The target was the sulfur carrier protein ThiS from Capsulimonas.

Target sequence: MKIIVNGDERACDEGATIGSFLEGRNLPSKMVVVEYNGEILRRELYGETSLSEGDVLEIVQMMAGG

Starting antibody Fv, numbered sequentially along each chain: VH: QVQLQESGPGLVKPSQTLSLSCTVSGGSVSEKFALWSWIRQYPGKGLEWIGYILGEEQTEYNPSLKSRITISQHTSENQFSLKLNSVTVADTAVYYCARRQLERDGPNPIDIWGQGTMVTVSS VL: QSVLTQPPSASGSPGQSVTISCTGTSSDIGFGDYVSWYQHHPGKAPKLIISETSKRPSGVPDRFSGSKSGNTASLTVSGLQAEDEAEYYCSSINEDYMIVFGGGTKLTVL

All structures and binding outcomes were computed from models of the complex, not measured.

## Trial 1

After heavy-chain Y52F, E60Y and R104K, predicted affinity was lower. Lys104 formed a salt bridge with target Glu58, but Phe52 left target Met62, and Tyr60 traded a salt bridge to target Arg43 for hydrogen bonding and packing. These losses, with thinner packing on the target's strands, may have outweighed the gain.

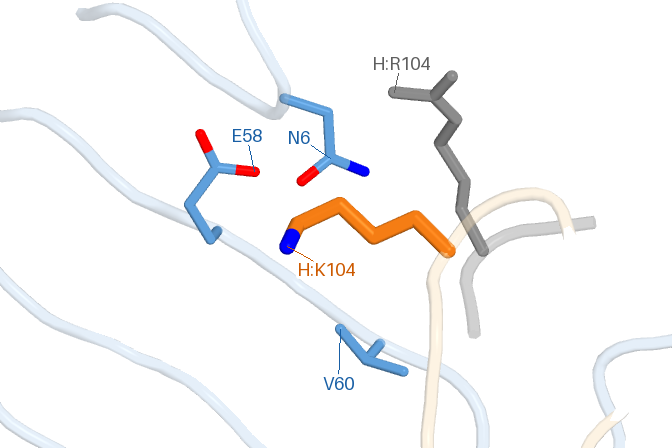
Heavy-chain R104K near target Asn6, Glu58 and Val60, with old side chains gray, new ones orange and the target blue. Only one of the repeated predictions is pictured each time, with dashes for its possible hydrogen bonds; only those that persist from model to model count as bonds in the text.

## Trial 2

Heavy-chain L54H and D105P with light-chain I93Y sharply reduced predicted engagement. No reliable complex emerged, leaving the cause uncertain. Leu54 had rested on target Val33 and Ile40, a nonpolar surface that may suit histidine poorly, and Ile93 on target Met63.

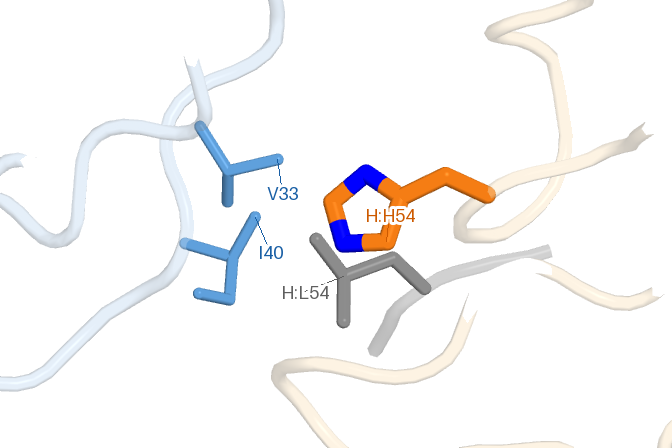
Heavy-chain L54H beside target Val33 and Ile40.

## Trial 3

The binder received heavy-chain Y52F and R100E and light-chain I93T, and modelled binding was severely impaired. Again the model found no dependable arrangement. All the replaced residues had touched target Met62 or Met63, Arg100 through a hydrogen bond to the Met62 backbone that glutamate could not ordinarily donate.

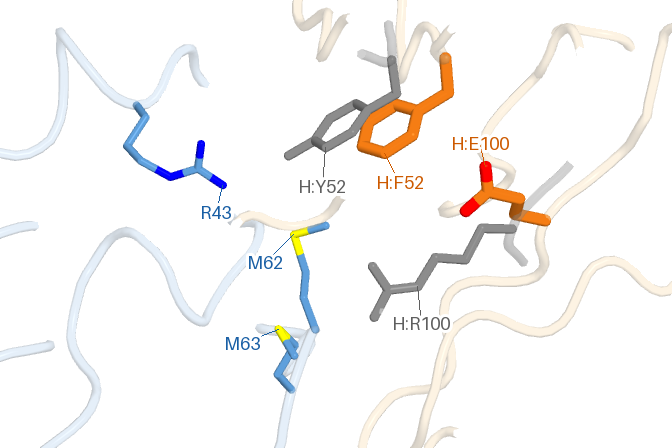
Heavy-chain Y52F and R100E near target Arg43, Met62 and Met63.

## Trial 4

With heavy-chain E57D and P107G and light-chain Y34Q, the predicted grip was tighter, and this variant became the baseline. Asp57 preserved the salt bridge to target Arg42, while position 107 remained peripheral. Gln34 kept tyrosine's contact with target Met63, gave up Gly66 and hydrogen-bonded to the Ala64 backbone. Its flexible amide may suit the target's tail, although no mutation was tested alone.

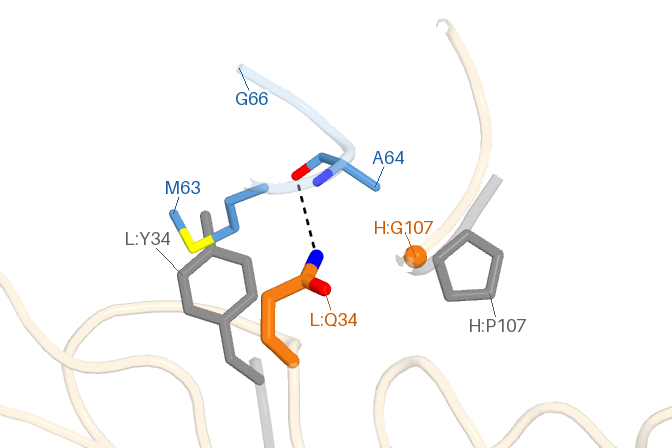
Light-chain Y34Q and heavy-chain P107G near target Met63, Ala64 and Gly66.

## Trial 5

Heavy-chain L35E, Q58R and G107E lowered the computed affinity. Gln58 had bonded to the backbone of target Arg43. Arg58 instead reached target Val32, Val33, Ile40 and Tyr46, but placed a positive charge near Arg43, a plausible penalty. Neither glutamate found a firm partner, and heavy-chain Tyr52 lost its hold on target Arg43 and Met62.

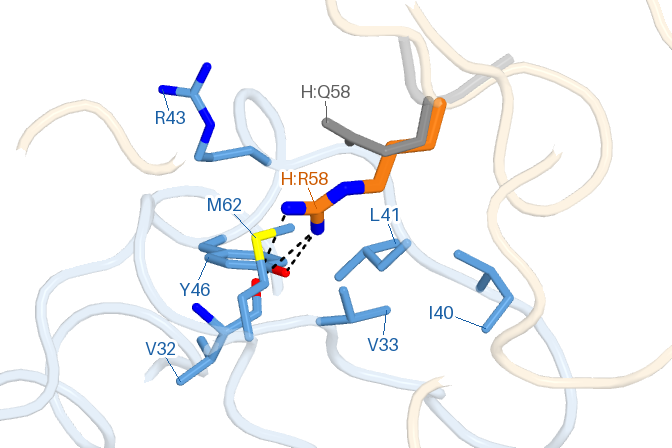
Heavy-chain Q58R among target Val33, Ile40, Arg43 and Tyr46.

## Trial 6

The effect of heavy-chain K32R, L54K and D57N was a steep fall in predicted engagement, with no trustworthy placement of the binder. Lys32 had paired with target Glu35. Arginine retained that charge, so the likelier liabilities were a lysine facing nonpolar target Val33 and Ile40, and the loss of the acid opposite target Arg42.

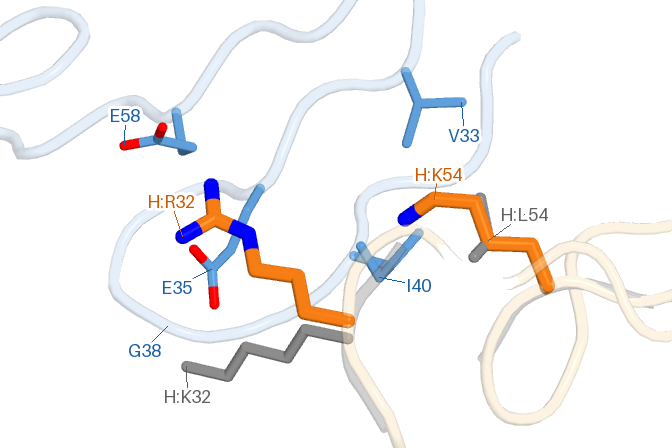
Heavy-chain L54K and K32R, overlaid on the earlier design's pose, near target Val33, Glu35 and Ile40.

## Trial 7

Heavy-chain L54V and E56K and light-chain I99V were introduced, and modelled binding was greatly enhanced, establishing a new baseline. Val54 covered target Val33 and Ile40 as leucine had, and positions 56 and 99 made no lasting contact before or after. Heavy-chain Gln58 gained packing on target Arg43, but the contacts did not explain so large an improvement.

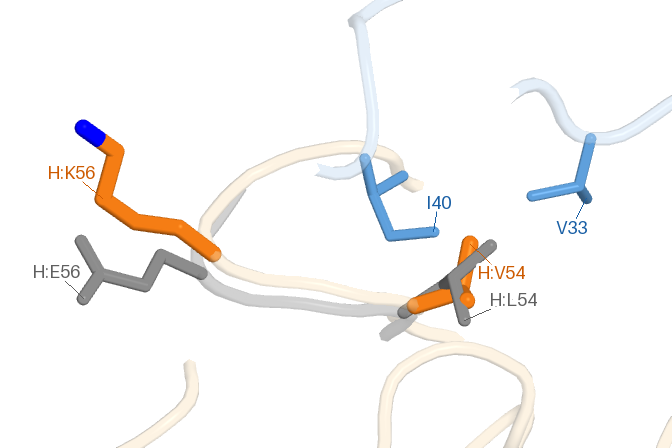
Heavy-chain L54V and E56K near target Val33 and Ile40.

## Trial 8

The variant bearing light-chain F31Y, Q34Y and M98G had a looser predicted grip. Tyr31 stayed on target Met63, and position 98 remained uninvolved. Tyr34 touched target Ala64 but lost glutamine's backbone hydrogen bond and Met63 contact. Light-chain Tyr97 also withdrew from target Lys30, Met31 and Met63, suggesting a wider disturbance.

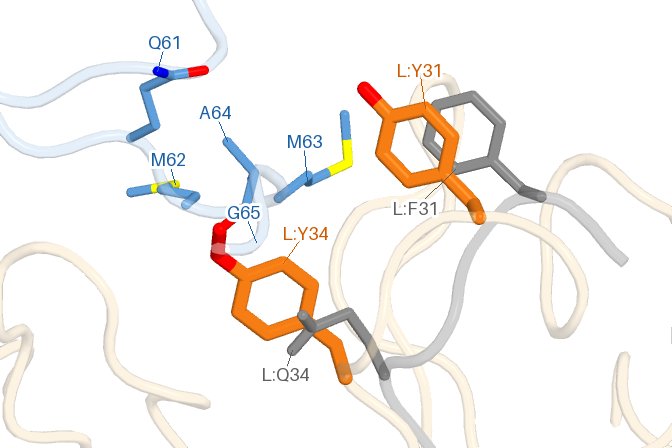
Light-chain Q34Y and F31Y beside target Met62, Met63 and Ala64.

## Trial 9

After heavy-chain N108S and light-chain F31R and D33F, predicted affinity was about the same, and the baseline stood. Ser108 lost asparagine's hydrogen bond to the target Gln61 backbone. Arg31 left target Met63 while Phe33 moved onto it, so one aromatic ring may have substituted for another.

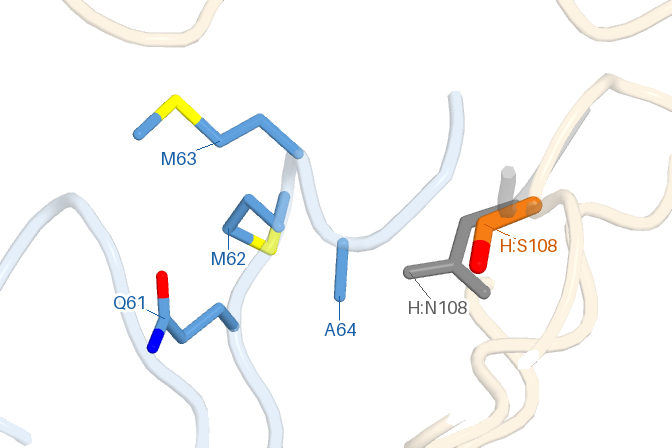
Heavy-chain N108S near target Gln61, Met62, Met63 and Ala64.

## Trial 10

Heavy-chain Q58L, R100W and N108S improved predicted engagement and were carried forward. Leu58 retained packing on target Arg42 and Arg43 and added Ile40, while Trp100 lay against target Met62. Each replaced residue had hydrogen-bonded to the target's backbone, so nonpolar contact apparently compensated for those bonds. Light-chain Glu95 also gained a backbone hydrogen bond with target Lys30.

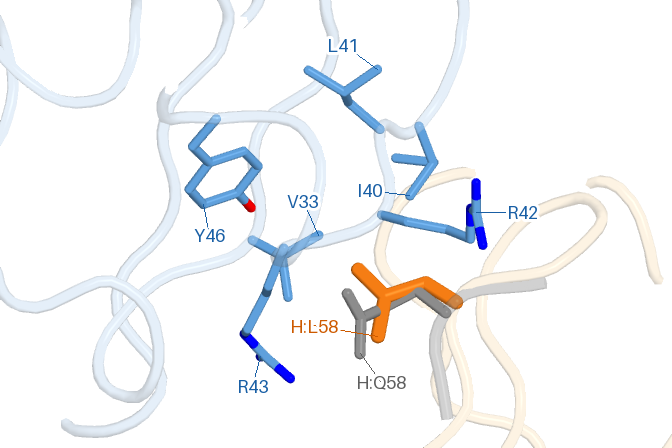
Heavy-chain Q58L among target Ile40, Arg42 and Arg43.

## Trial 11

The binder was altered by heavy-chain G55F and D57Q and light-chain E95W, and computed binding suffered heavily. Phe55 pressed on target Ile40, which glycine had only grazed, but neighbouring Val54 lost target Val33. Neutral Gln57 could not maintain the salt bridge to target Arg42. Light-chain Trp95 and Asp96 both lost their bonds with target Lys30.

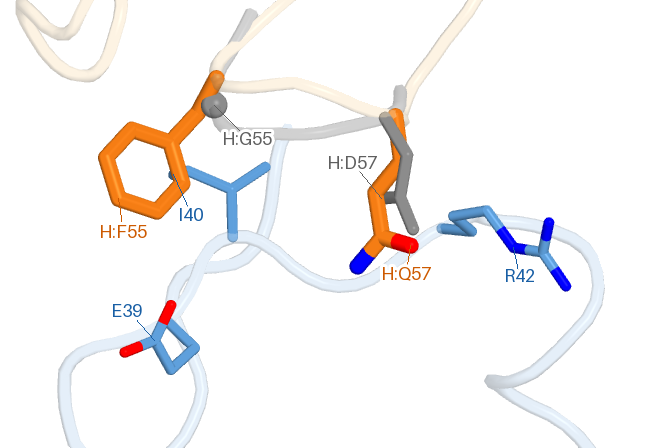
Heavy-chain D57Q and G55F near target Glu39, Ile40 and Arg42.

## Trial 12

With heavy-chain F33Y and L58F and light-chain I93V, the modelled grip loosened. Tyr33 hydrogen-bonded to target Glu35 but lost packing on it and on Glu58, and the shorter Val93 no longer reached target Met63. Phe58 spread onto target Val33 and Leu41, possibly crowding its neighbours, since heavy-chain Tyr52 and Val54 both lost contacts.

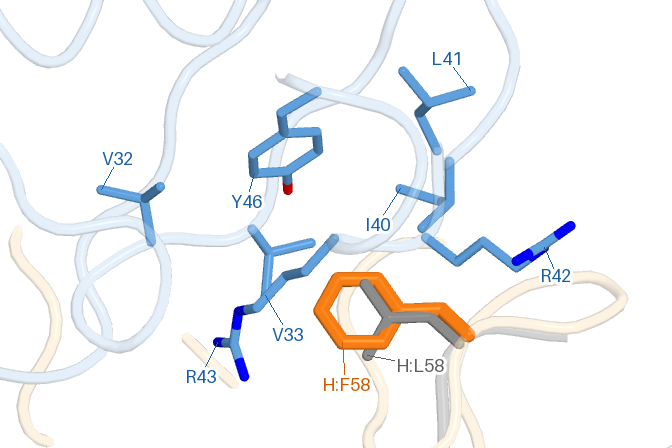
Heavy-chain L58F among target Val33, Ile40, Leu41, Arg42 and Arg43.

## Trial 13

Light-chain F31R, P57A and I93L left predicted affinity essentially unchanged and were not retained. Arg31 kept phenylalanine's contact with target Met63, Leu93 touched Met62 as well as Met63, and position 57 stayed outside the interface. Light-chain Glu95 lost its bond with target Lys30 at no evident net cost.

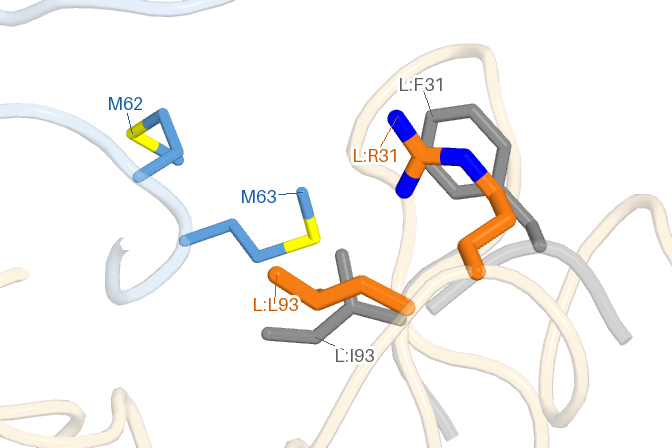
Light-chain I93L and F31R beside target Met62 and Met63.

## Trial 14

With light-chain T53D, I93L and N94D, predicted engagement was comparable to the baseline, which was kept. Neither position 53 nor 94 engaged the target before or after. Leu93 packed on target Met63 as isoleucine had, suggesting that either isomer served.

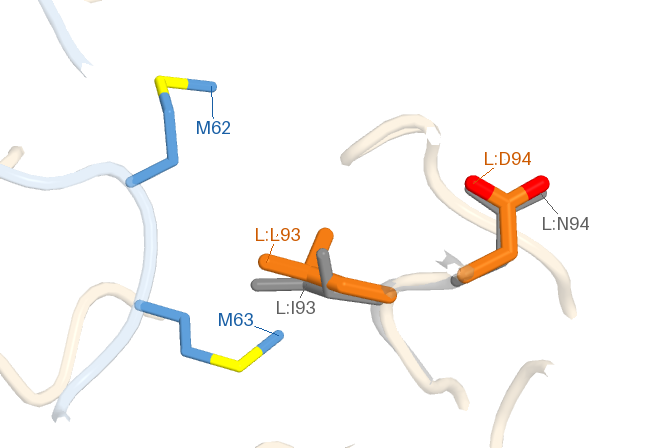
Light-chain I93L and N94D near target Met62 and Met63.

## Trial 15

Heavy-chain D57W and L58W and light-chain Y97F severely impaired modelled binding. Trp57 touched target Arg42 without a salt bridge, and Trp58 exchanged target Ile40 for Val33 and Met62. Phe97 left target Met63 and reached Arg43. Heavy-chain Leu35, Tyr52 and Val54 all lost contacts, consistent with excess bulk in the loop.

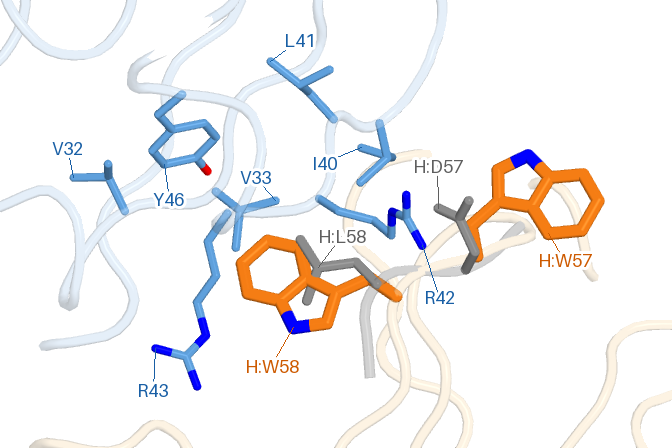
Heavy-chain L58W and D57W near target Val33, Ile40, Arg42 and Arg43.

## Trial 16

The variant with heavy-chain L58N and light-chain Q34Y and I93L had a weaker predicted grip. Asn58 hydrogen-bonded to target Arg43 and the Leu41 backbone but gave up leucine's packing on Ile40 and Arg43. Both light-chain positions stayed on target Met63. Because I93L had appeared tolerated, Asn58 or Tyr34 was the likelier cause.

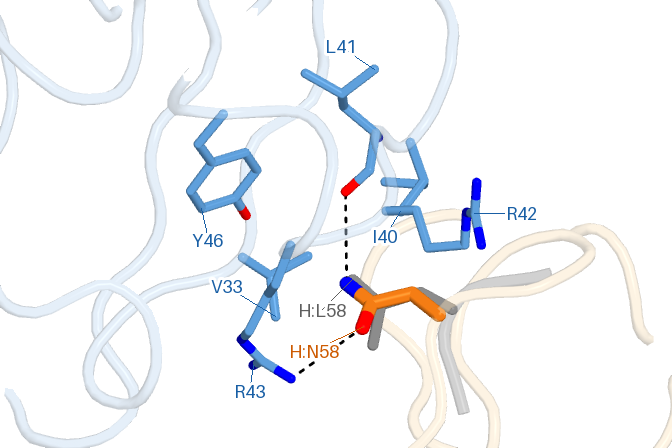
Heavy-chain L58N among target Ile40, Leu41, Arg42 and Arg43.

## Trial 17

After heavy-chain F33H and R104Y and light-chain I93W, computed affinity was far lower. Phe33 had spanned target Val33, Glu35, Ile40, Glu58 and Val60, whereas the smaller, polar His33 retained only Val60. Tyr104 reduced a salt bridge with target Glu58 to a hydrogen bond. Trp93 added target Met62, but light-chain Glu95 and Asp96 released target Lys30.

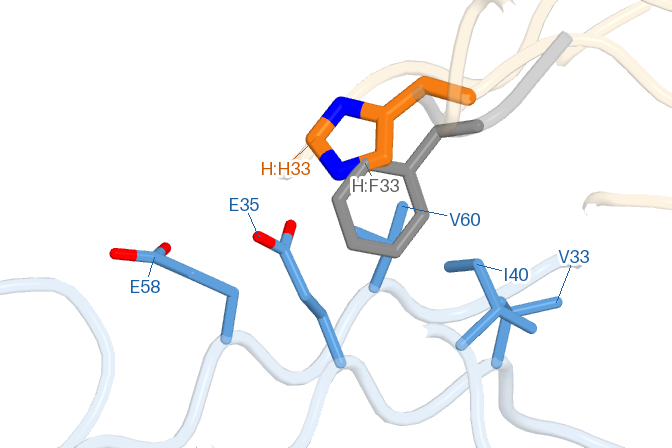
Heavy-chain F33H facing target Val33, Glu35, Ile40, Glu58 and Val60.

## Trial 18

Heavy-chain G55K and L102I with light-chain Y97L greatly reduced predicted engagement. Ile102 preserved leucine's contacts with target Val33, Val60 and Met62, while the smaller Leu97 lost Met62. Lys55 reached target Ile40, but heavy-chain Val54 and Leu58 both left it, and Val54 also lost target Val33. As with G55F, a side chain here may have distorted the loop.

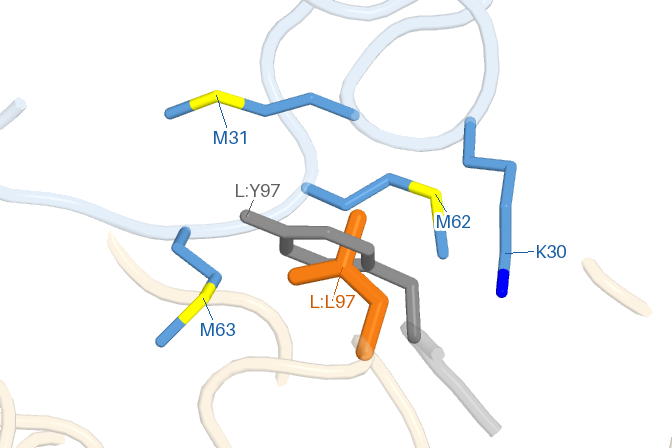
Light-chain Y97L near target Lys30, Met31, Met62 and Met63.

## The resulting design

The best design came from trial 10 and was predicted to bind far better than the start, with a confidently modelled interface. It carried heavy-chain L54V, E56K, E57D, Q58L, R100W, P107G and N108S, and light-chain Y34Q and I99V.

Final sequence: VH: QVQLQESGPGLVKPSQTLSLSCTVSGGSVSEKFALWSWIRQYPGKGLEWIGYIVGKDLTEYNPSLKSRITISQHTSENQFSLKLNSVTVADTAVYYCARWQLERDGGSPIDIWGQGTMVTVSS VL: QSVLTQPPSASGSPGQSVTISCTGTSSDIGFGDQVSWYQHHPGKAPKLIISETSKRPSGVPDRFSGSKSGNTASLTVSGLQAEDEAEYYCSSINEDYMVVFGGGTKLTVL

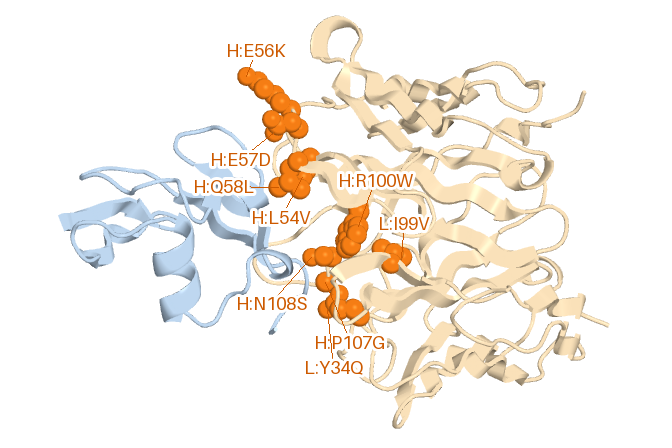
The final complex, with the target pale blue, the binder pale orange and the mutated side chains as orange spheres.

Because mutations were tested in groups, individual preferences remained inferences. The predictions favored nonpolar coverage of target Val33, Ile40 and Val60 by an aromatic heavy-chain Phe33 and aliphatic Val54, Leu58 and Leu102. Target Met62 was met by heavy-chain Leu35, Tyr52 and Trp100. Target Met63 was met by light-chain Phe31, Gln34, Tyr97 and isoleucine or leucine at 93.

Around this core, the predictions favored complementary charges: heavy-chain Lys32 and Arg104 opposite target Glu35 and Glu58, heavy-chain Asp57 and Glu60 opposite target Arg42 and Arg43, and light-chain Asp96 opposite target Lys30. They disfavored variants that removed the acid at heavy-chain 57, replaced Gly55, put polar residues at 54, or placed aromatic or positive side chains at 58, as well as those restoring light-chain Tyr34. Added contacts tended not to improve predicted binding when neighbouring residues lost theirs.